Q: The target is adenylyl-sulfate kinase from Marinomonas: MEQNIGSILWFTGLSGSGKTTLATALAAKLKANGQRAYLLDGDVLRTGLCSDLKFSDKDRRENIRRAGEVAKLLMNEGYIVLCTFISPFNSDRQIVREACPAGRFHEIYVSTPLSICEERDPKGLYAKARGGLIPLFTGIDSPYEKPVEPELEINTNDYTIDEAVNYLLDYVLRVKL

The starting minibinder is: MDYENMSVKEFFKFVMSLSDDEVYELLKDLQKKGKYREYLIKLEKNEKYDDAIDRLMTINIEKGKNEELKEDLKFNYFS

Here is the predicted structure of the unmutated complex.
């Protein structure tokens, strides 16, 4: 008899911080344990639901609002929804949090420093941004506002992937997701 | 196009007054002078000017036919 109420695990952090790697690994572990996990990332939304959005902060906010609405629908079906969005603005993340019942929104700040994200530069985008080819790149020209009171903070420079995922699993068990 | 003496508010109004072709000419001049990055940063500081950011970036991609930049921007803004 399935008894899980749904929850949102909202991963926020800079490009290259490790958000998707952590969330993908966590989702796999949750599914292996028989839990209903759904990975919702920006790649899924931007080619369809968010394909009309442009490149200002107004539209970055709207992207997060739409993502939050999708996450809530999945949450209400009983999923642990793992959301992986840079989501740089505190007010935008707060809107999603306030739309959730108490205890069902978990902000996970992947706090890997800019210098480490830039050193990793997995898609070469930081180099392009520094060279002026990508304007308003988050962390370079456009701000990233660190969460004030995240439920969890993980610097992926301080942990192996396995250590970070086990830390997340321990959190999930502690709060009874 | 003597935009270098304009305030950010004046620059916003200037951009919004132009046709799409005129915006593209402005973009080429901004890029030639190395001012494009600087002016986008100035506009971002106040949400009232977001429509100018949208217009500049959209026209730059569409008239420049730069699909790589389009994908890079989408990754940065919506990942």
């Amino acid at each position: 008899m399935e008894q899980n109420i749904g929850s949102i695990l909202w991963f926020t952090g800079l490009s290259g911080s490790g958000k998707t790697t952590l969330a993908t690994a966590l989702a796999a572990k949750l599914k292996a344990n028989g839990q209903r996990a759904y990975l919702l990332d920006g790649d899924v939304l931007r080619t369809g639901l968010c394909s009309d959005l442009k490149f200002s902060d107004k539209d970055r906010r709207e992207n997060i609002r739409r993502a939050g609405e999708v996450a809530k629908l999945l949450m209400n079906e009983g999923y642990i929804v793992l959301c992986t969005f840079i989501s740089p603005f505190n007010s935008d993340r707060q809107i999603v949090r306030e739309a959730c019942p108490a205890g069902r929104f978990h902000e996970i700040y992947v706090s890997t420093p800019l210098s480490i994200c830039e050193e990793r530069d997995p898609k070469g985008l930081y180099a392009k941004a520094r060279g002026g080819l990508i304007p308003l790149f988050t962390g370079i020209d456009s701000p990233y506002e660190k969460p004030v009171e995240p439920e969890l903070e993980i610097n992926t420079n301080d942990y192996t992937i396995d250590e970070a995922v086990n830390y997340l699993l321990d959190y999930v068990l502690r709060v009874k997701l | 196009m003597d935009y270098e003496n304009m305030s950010v508010k004046e620059f916003f109004k200037f951009v919004m007054s132009l046709s799409d072709d005129e915006v593209y000419e402005l973009l080429k001049d901004l890029q030639k002078k190395g001012k494009y990055r600087e002016y986008l940063i100035k506009l971002e500081k106040n949400e009232k000017y977001d429509d100018a950011i949208d217009r500049l970036m959209t026209i730059n991609i569409e008239k420049g036919k730069n699909e790589e930049l389009k994908e890079d921007l989408k990754f940065n803004y919506f990942s």

Every structure and binding outcome here is computed, and none comes from measurement.

In the binder's third helix, what does arginine in place of Leu40 do?

A: It is predicted to be strongly deleterious. Leu40 rests against the target's Pro135 and Leu136, whereas the variant has no reliable modelled placement. That greasy patch probably cannot accommodate a charge.

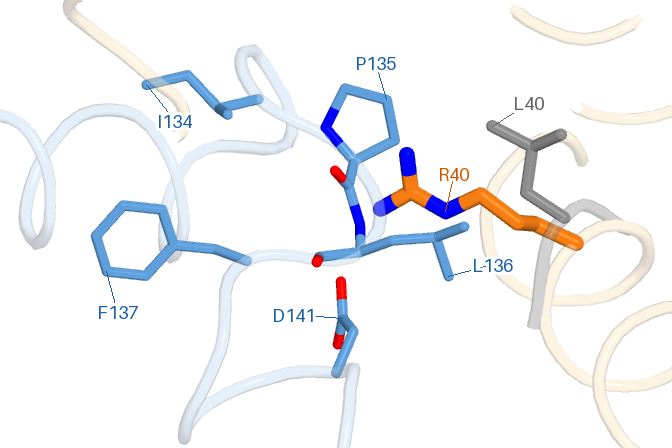
Arginine in place of Leu40, overlaid on the earlier pose near target Pro135 and Leu136, with the old side chain gray, the new one orange and target residues blue. These views use one predicted model apiece and draw its polar contacts as dashes; only those that persist from model to model count as bonds in the text.

Q: And arginine in place of Ile61, in the binder's fourth helix?

A: This ranks far lower than the template, still the starting design. Ile61 lies against target Phe55, and with arginine the binding arrangement becomes uncertain. The aromatic ring seems to need a nonpolar neighbor here.

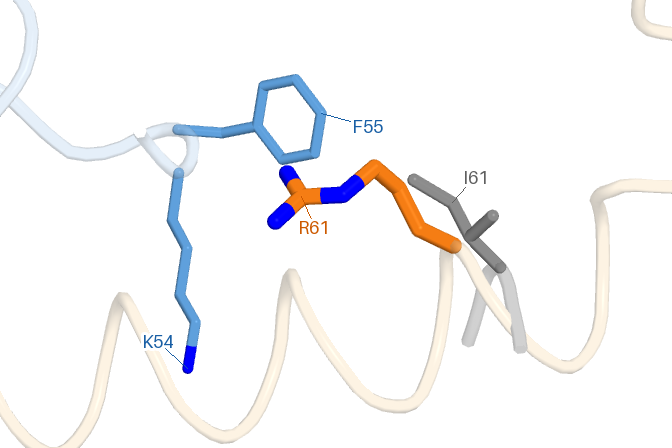
Arginine in place of Ile61, overlaid on the earlier pose near target Lys54 and Phe55.

Q: What about arginine in place of Glu44, in the third helix?

A: It is computed to be favorable and becomes the template. Glutamate sits close to the target's Asp57, which is also negative. Arginine forms a salt bridge there, keeps the contact with target Leu136 and the hydrogen bond to Ser142, and reaches Pro143. Turning repulsion into attraction likely explains the gain.

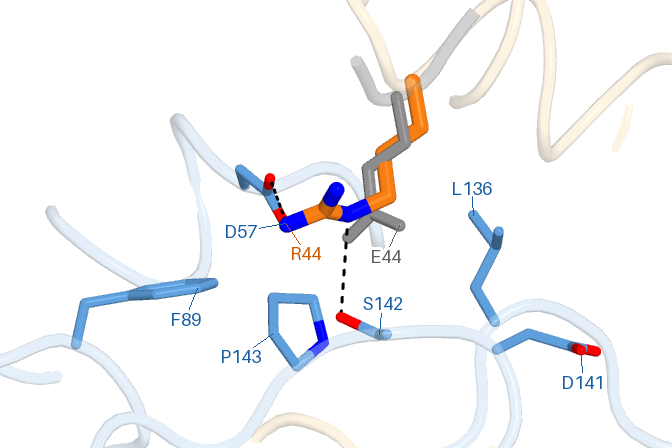
Arginine in place of Glu44, with target Asp57, Leu136, Ser142 and Pro143.

Q: How does the binder fare with isoleucine in place of Arg44 and valine in place of Leu69, in the fifth helix?

A: The pair scores far below the template. Isoleucine still touches target Asp57 and Leu136 but offers no salt bridge or hydrogen bond. Valine leaves target Ile134 and only grazes Leu133. Either loss could matter.

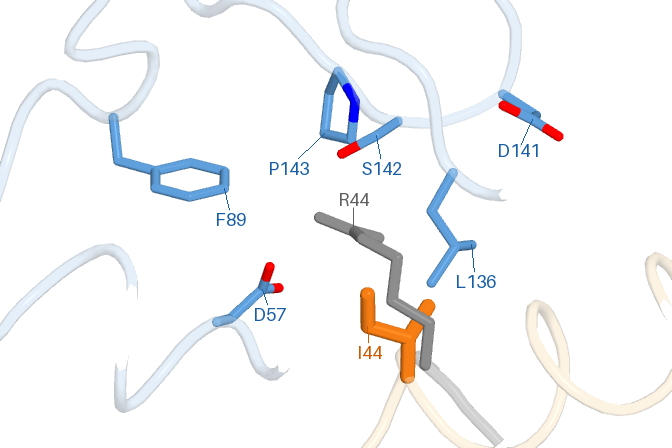
Isoleucine in place of Arg44, with target Asp57, Leu136 and Ser142.

Q: What follows from tyrosine in place of Lys74 and phenylalanine in place of Tyr77, both in the fifth helix?

A: Together they are expected to enhance affinity, and both enter the template. Tyrosine keeps lysine's contact with target Arg46 and adds Phe55, perhaps helping by removing a positive charge beside arginine. Phenylalanine stays against target Phe55 and Arg60 but gives up the hydrogen bond to Pro135's backbone. Neither mutation can be credited alone.

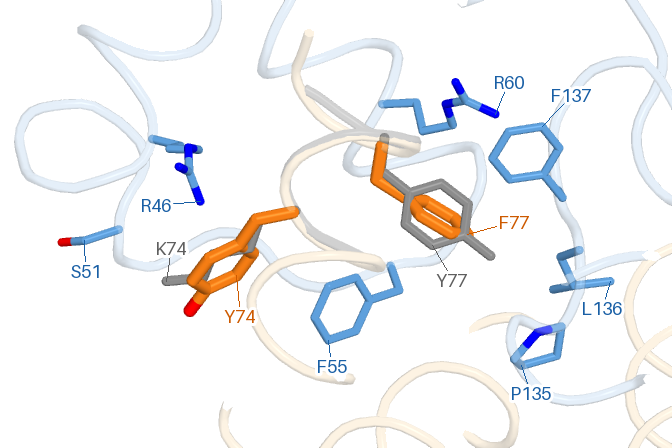
Tyrosine in place of Lys74 and phenylalanine in place of Tyr77, with target Arg46, Phe55 and Arg60.

Q: Suppose the binder has leucine in place of Arg44 and leucine in place of Glu68, in the fifth helix?

A: That step is computed to be very unfavorable. Leu44 touches target Leu136 and Ser142 but loses the salt bridge to Asp57. Leu68 loses the one to target Lys128 and finds no lasting partner. Both charge pairs vanish at once, so their costs cannot be separated.

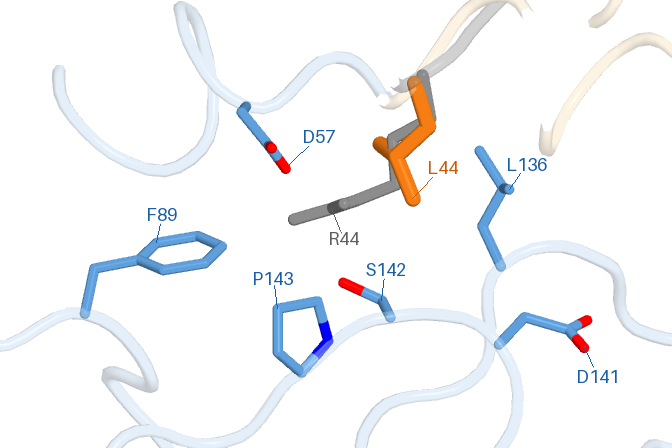
Leucine in place of Arg44, with target Asp57, Leu136 and Ser142.

Q: What does glutamate in place of Phe78 do at the end of the fifth helix?

A: It ranks lower. The ring nestles among the target's Arg46, Leu53, Phe55 and Asn63, while glutamate only brushes Arg46, Asn63, Thr84 and Phe85. Filling this space apparently matters more than offering arginine an opposite charge.

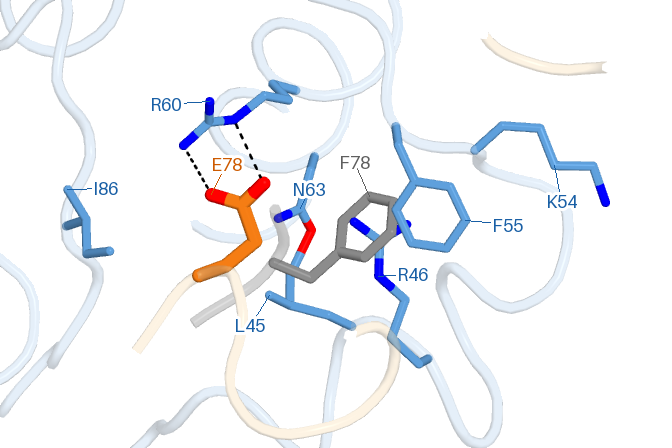
Glutamate in place of Phe78, with target Arg46, Phe55 and Asn63.

Q: And glutamate in place of Phe75, in the same helix?

A: The mutation is predicted to be neutral and is not kept. Both side chains lie against target Lys123 and Leu125, and glutamate adds a salt bridge to the lysine. That may just offset the lost ring.

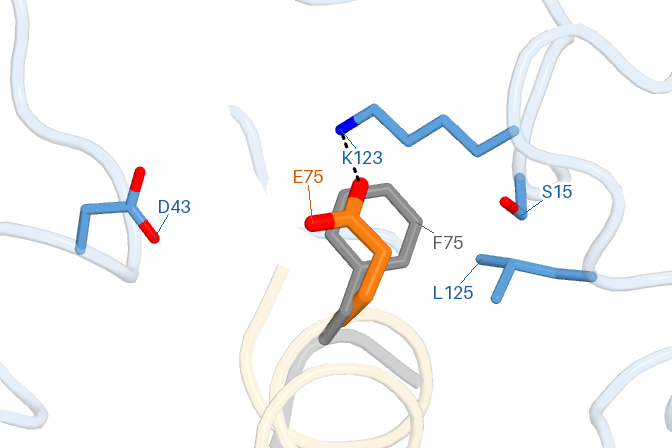
Glutamate in place of Phe75, with target Lys123 and Leu125.

Q: What about tyrosine in place of Asp54, in the binder's fourth helix?

A: It is expected to reduce affinity sharply. Aspartate hydrogen-bonds to the backbone of target Phe55 and Ser56, and to the serine's side chain. Tyrosine retains only the contact with target Lys54. Those bonds seem to outweigh any repulsion between aspartate and the target's nearby Asp59.

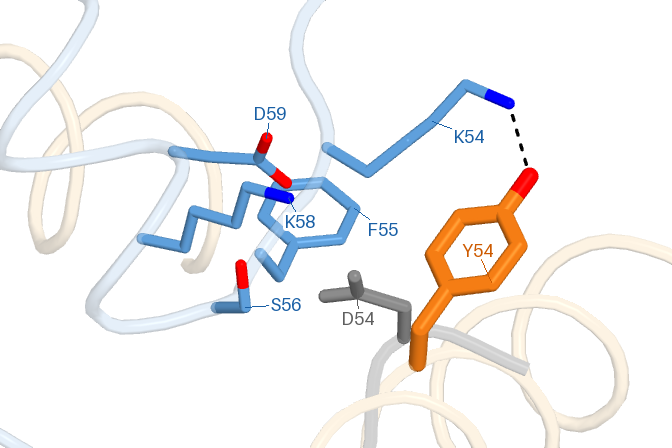
Tyrosine in place of Asp54, with target Lys54, Phe55, Ser56 and Asp59.

Q: How about phenylalanine in place of Met57, in the fourth helix, with valine in place of Glu71, in the fifth?

A: They score level with the template, which stays. Methionine touches target Phe55, and phenylalanine extends to Pro135 and Leu136 too. Valine drops glutamate's salt bridge to target Arg46. The effects may cancel, or both may be small.

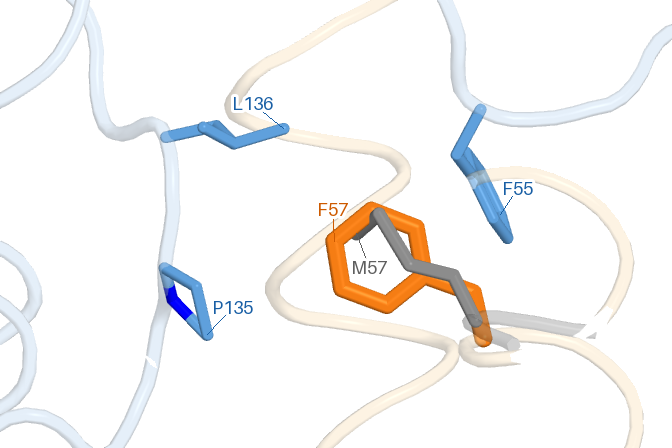
Phenylalanine in place of Met57, with target Phe55, Pro135 and Leu136.

Q: What happens with glutamine in place of Asn60, in the fourth helix, plus isoleucine in place of Leu73 and glutamate in place of Phe75?

A: This step is predicted to be beneficial, and all three are carried forward. The longer glutamine hydrogen-bonds to the backbone of target Leu133, where asparagine has no stable contact. Isoleucine keeps target Phe55 and adds Ile134, while glutamate again pairs with Lys123. Since glutamate alone is neutral, the gain probably involves one or both of the others.

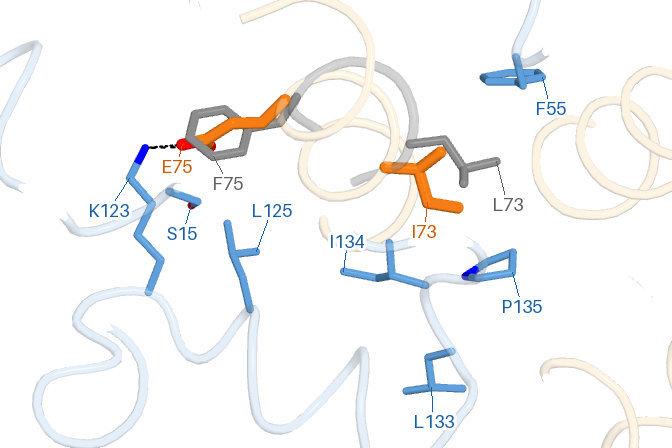
Isoleucine in place of Leu73 and glutamate in place of Phe75, with target Phe55, Lys123, Leu125 and Ile134.

Q: And methionine in place of Thr58, in the binder's fourth helix?

A: It ranks about the same and is not adopted. Methionine settles against target Lys54 and Phe55, which threonine hardly reaches. Elsewhere, binder Tyr74 gains a hydrogen bond to target Arg46 as binder Glu71 loses its salt bridge there. The extra packing brings no evident net gain.

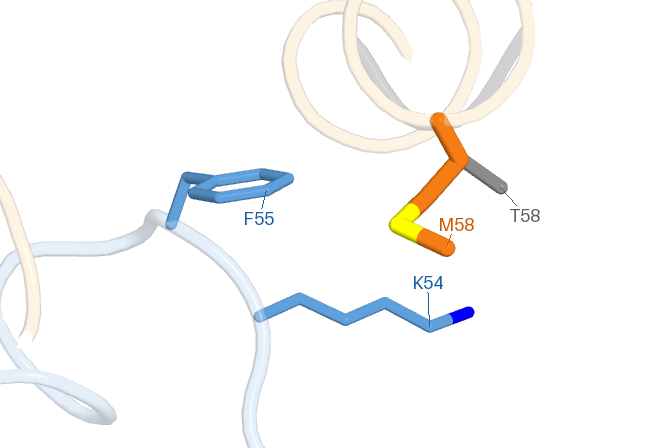
Methionine in place of Thr58, with target Lys54 and Phe55.

Q: What does alanine in place of the binder's Leu69 do?

A: It scores below the template. Both residues touch target Leu133, so the contacts do not explain the drop. A smaller side chain may simply bury less nonpolar surface, which would also fit the earlier valine.

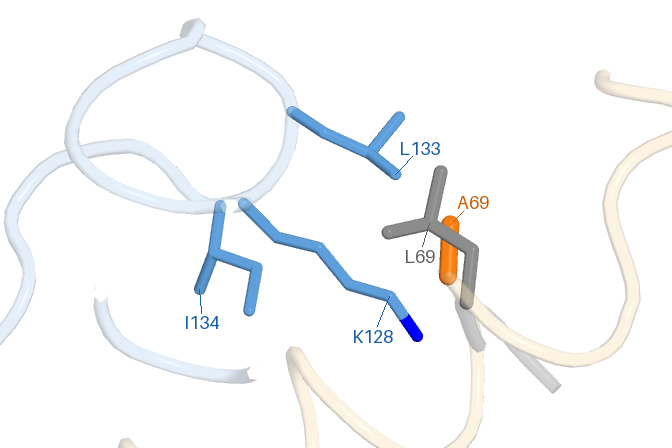
Alanine in place of Leu69, with target Leu133 and Ile134.

Q: In the fifth helix, what about phenylalanine in place of Asp72, lysine in place of Tyr74 and tyrosine in place of Phe77?

A: The combination is predicted to be highly deleterious. Phe72 touches target Leu125 and Lys128 but lacks aspartate's salt bridge to that lysine, and binder Glu68 loses its bridge too. Lys74 leaves target Phe55 and only skims Arg46, while Tyr77 keeps phenylalanine's contacts. These two reverse an earlier favorable pair, so Phe72 need not bear the whole cost.

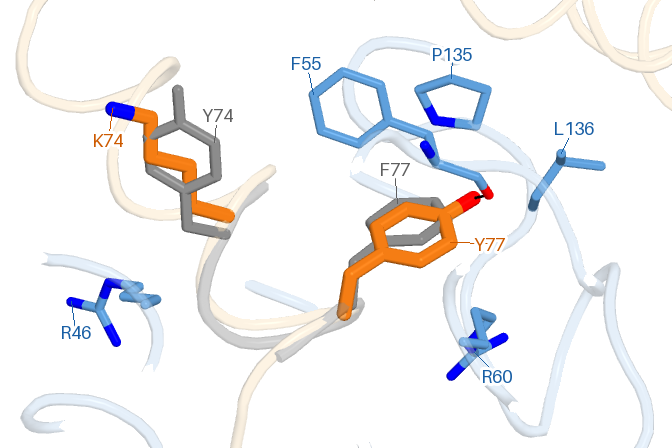
Lysine in place of Tyr74 and tyrosine in place of Phe77, with target Arg46, Phe55 and Arg60.

Q: And asparagine in place of Ser79, at the binder's tail?

A: It is computed to be neutral, leaving the template unchanged. Both residues bond backbone to backbone with target Ile86. Asparagine adds hydrogen bonds to target Gly42 and Asp43, which may merely replace bonds to water.

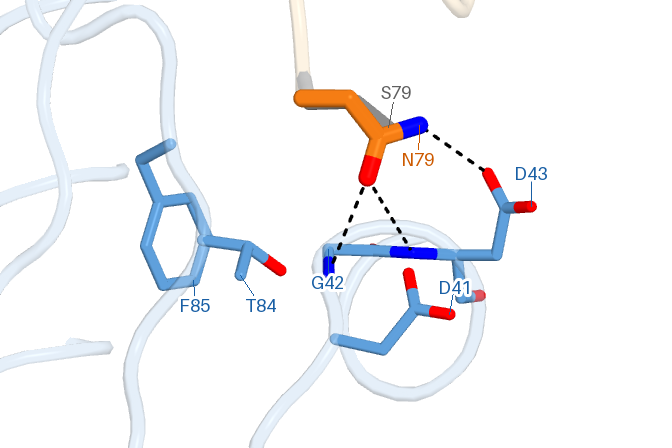
Asparagine in place of Ser79, with target Gly42 and Asp43.

Q: Which design ranks highest overall?

A: The one carrying Arg44, Gln60, Ile73, Tyr74, Glu75 and Phe77. It ranks far above the start, with a confidently predicted interface: MDYENMSVKEFFKFVMSLSDDEVYELLKDLQKKGKYREYLIKLRKNEKYDDAIDRLMTIQIEKGKNEELKEDIYENFFS

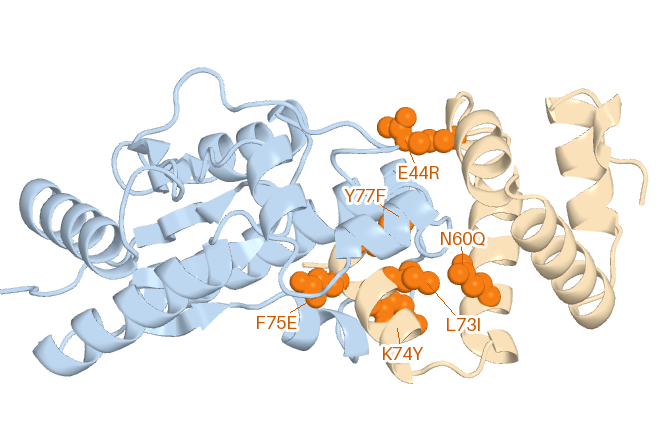
The final complex, with the target pale blue, the binder pale orange and side chains that differ from the start as orange spheres.

Q: What does this target want from a binder?

A: The predictions favor nonpolar cover for the target's Phe55 and its loop from Leu133 to Leu136, supplied by binder Leu40, Ile61 and Leu69, with an aromatic ring at 78 filling the space beside target Arg46. Binder Tyr74 with Phe77, and Gln60 with Ile73 and Glu75, are supported only as groups.

They also favor matched polar partners: arginine at binder position 44 facing target Asp57, aspartate at 54 bonding to the backbone around target Ser56, and probably acids at 68 and 72 facing target Lys128. Binder positions 58, 75 and 79 appear more tolerant.

The predictions argue against arginine at binder positions 40 and 61, glutamate at 78, tyrosine at 54, a smaller residue at 69 and, less certainly, nonpolar replacements for Arg44.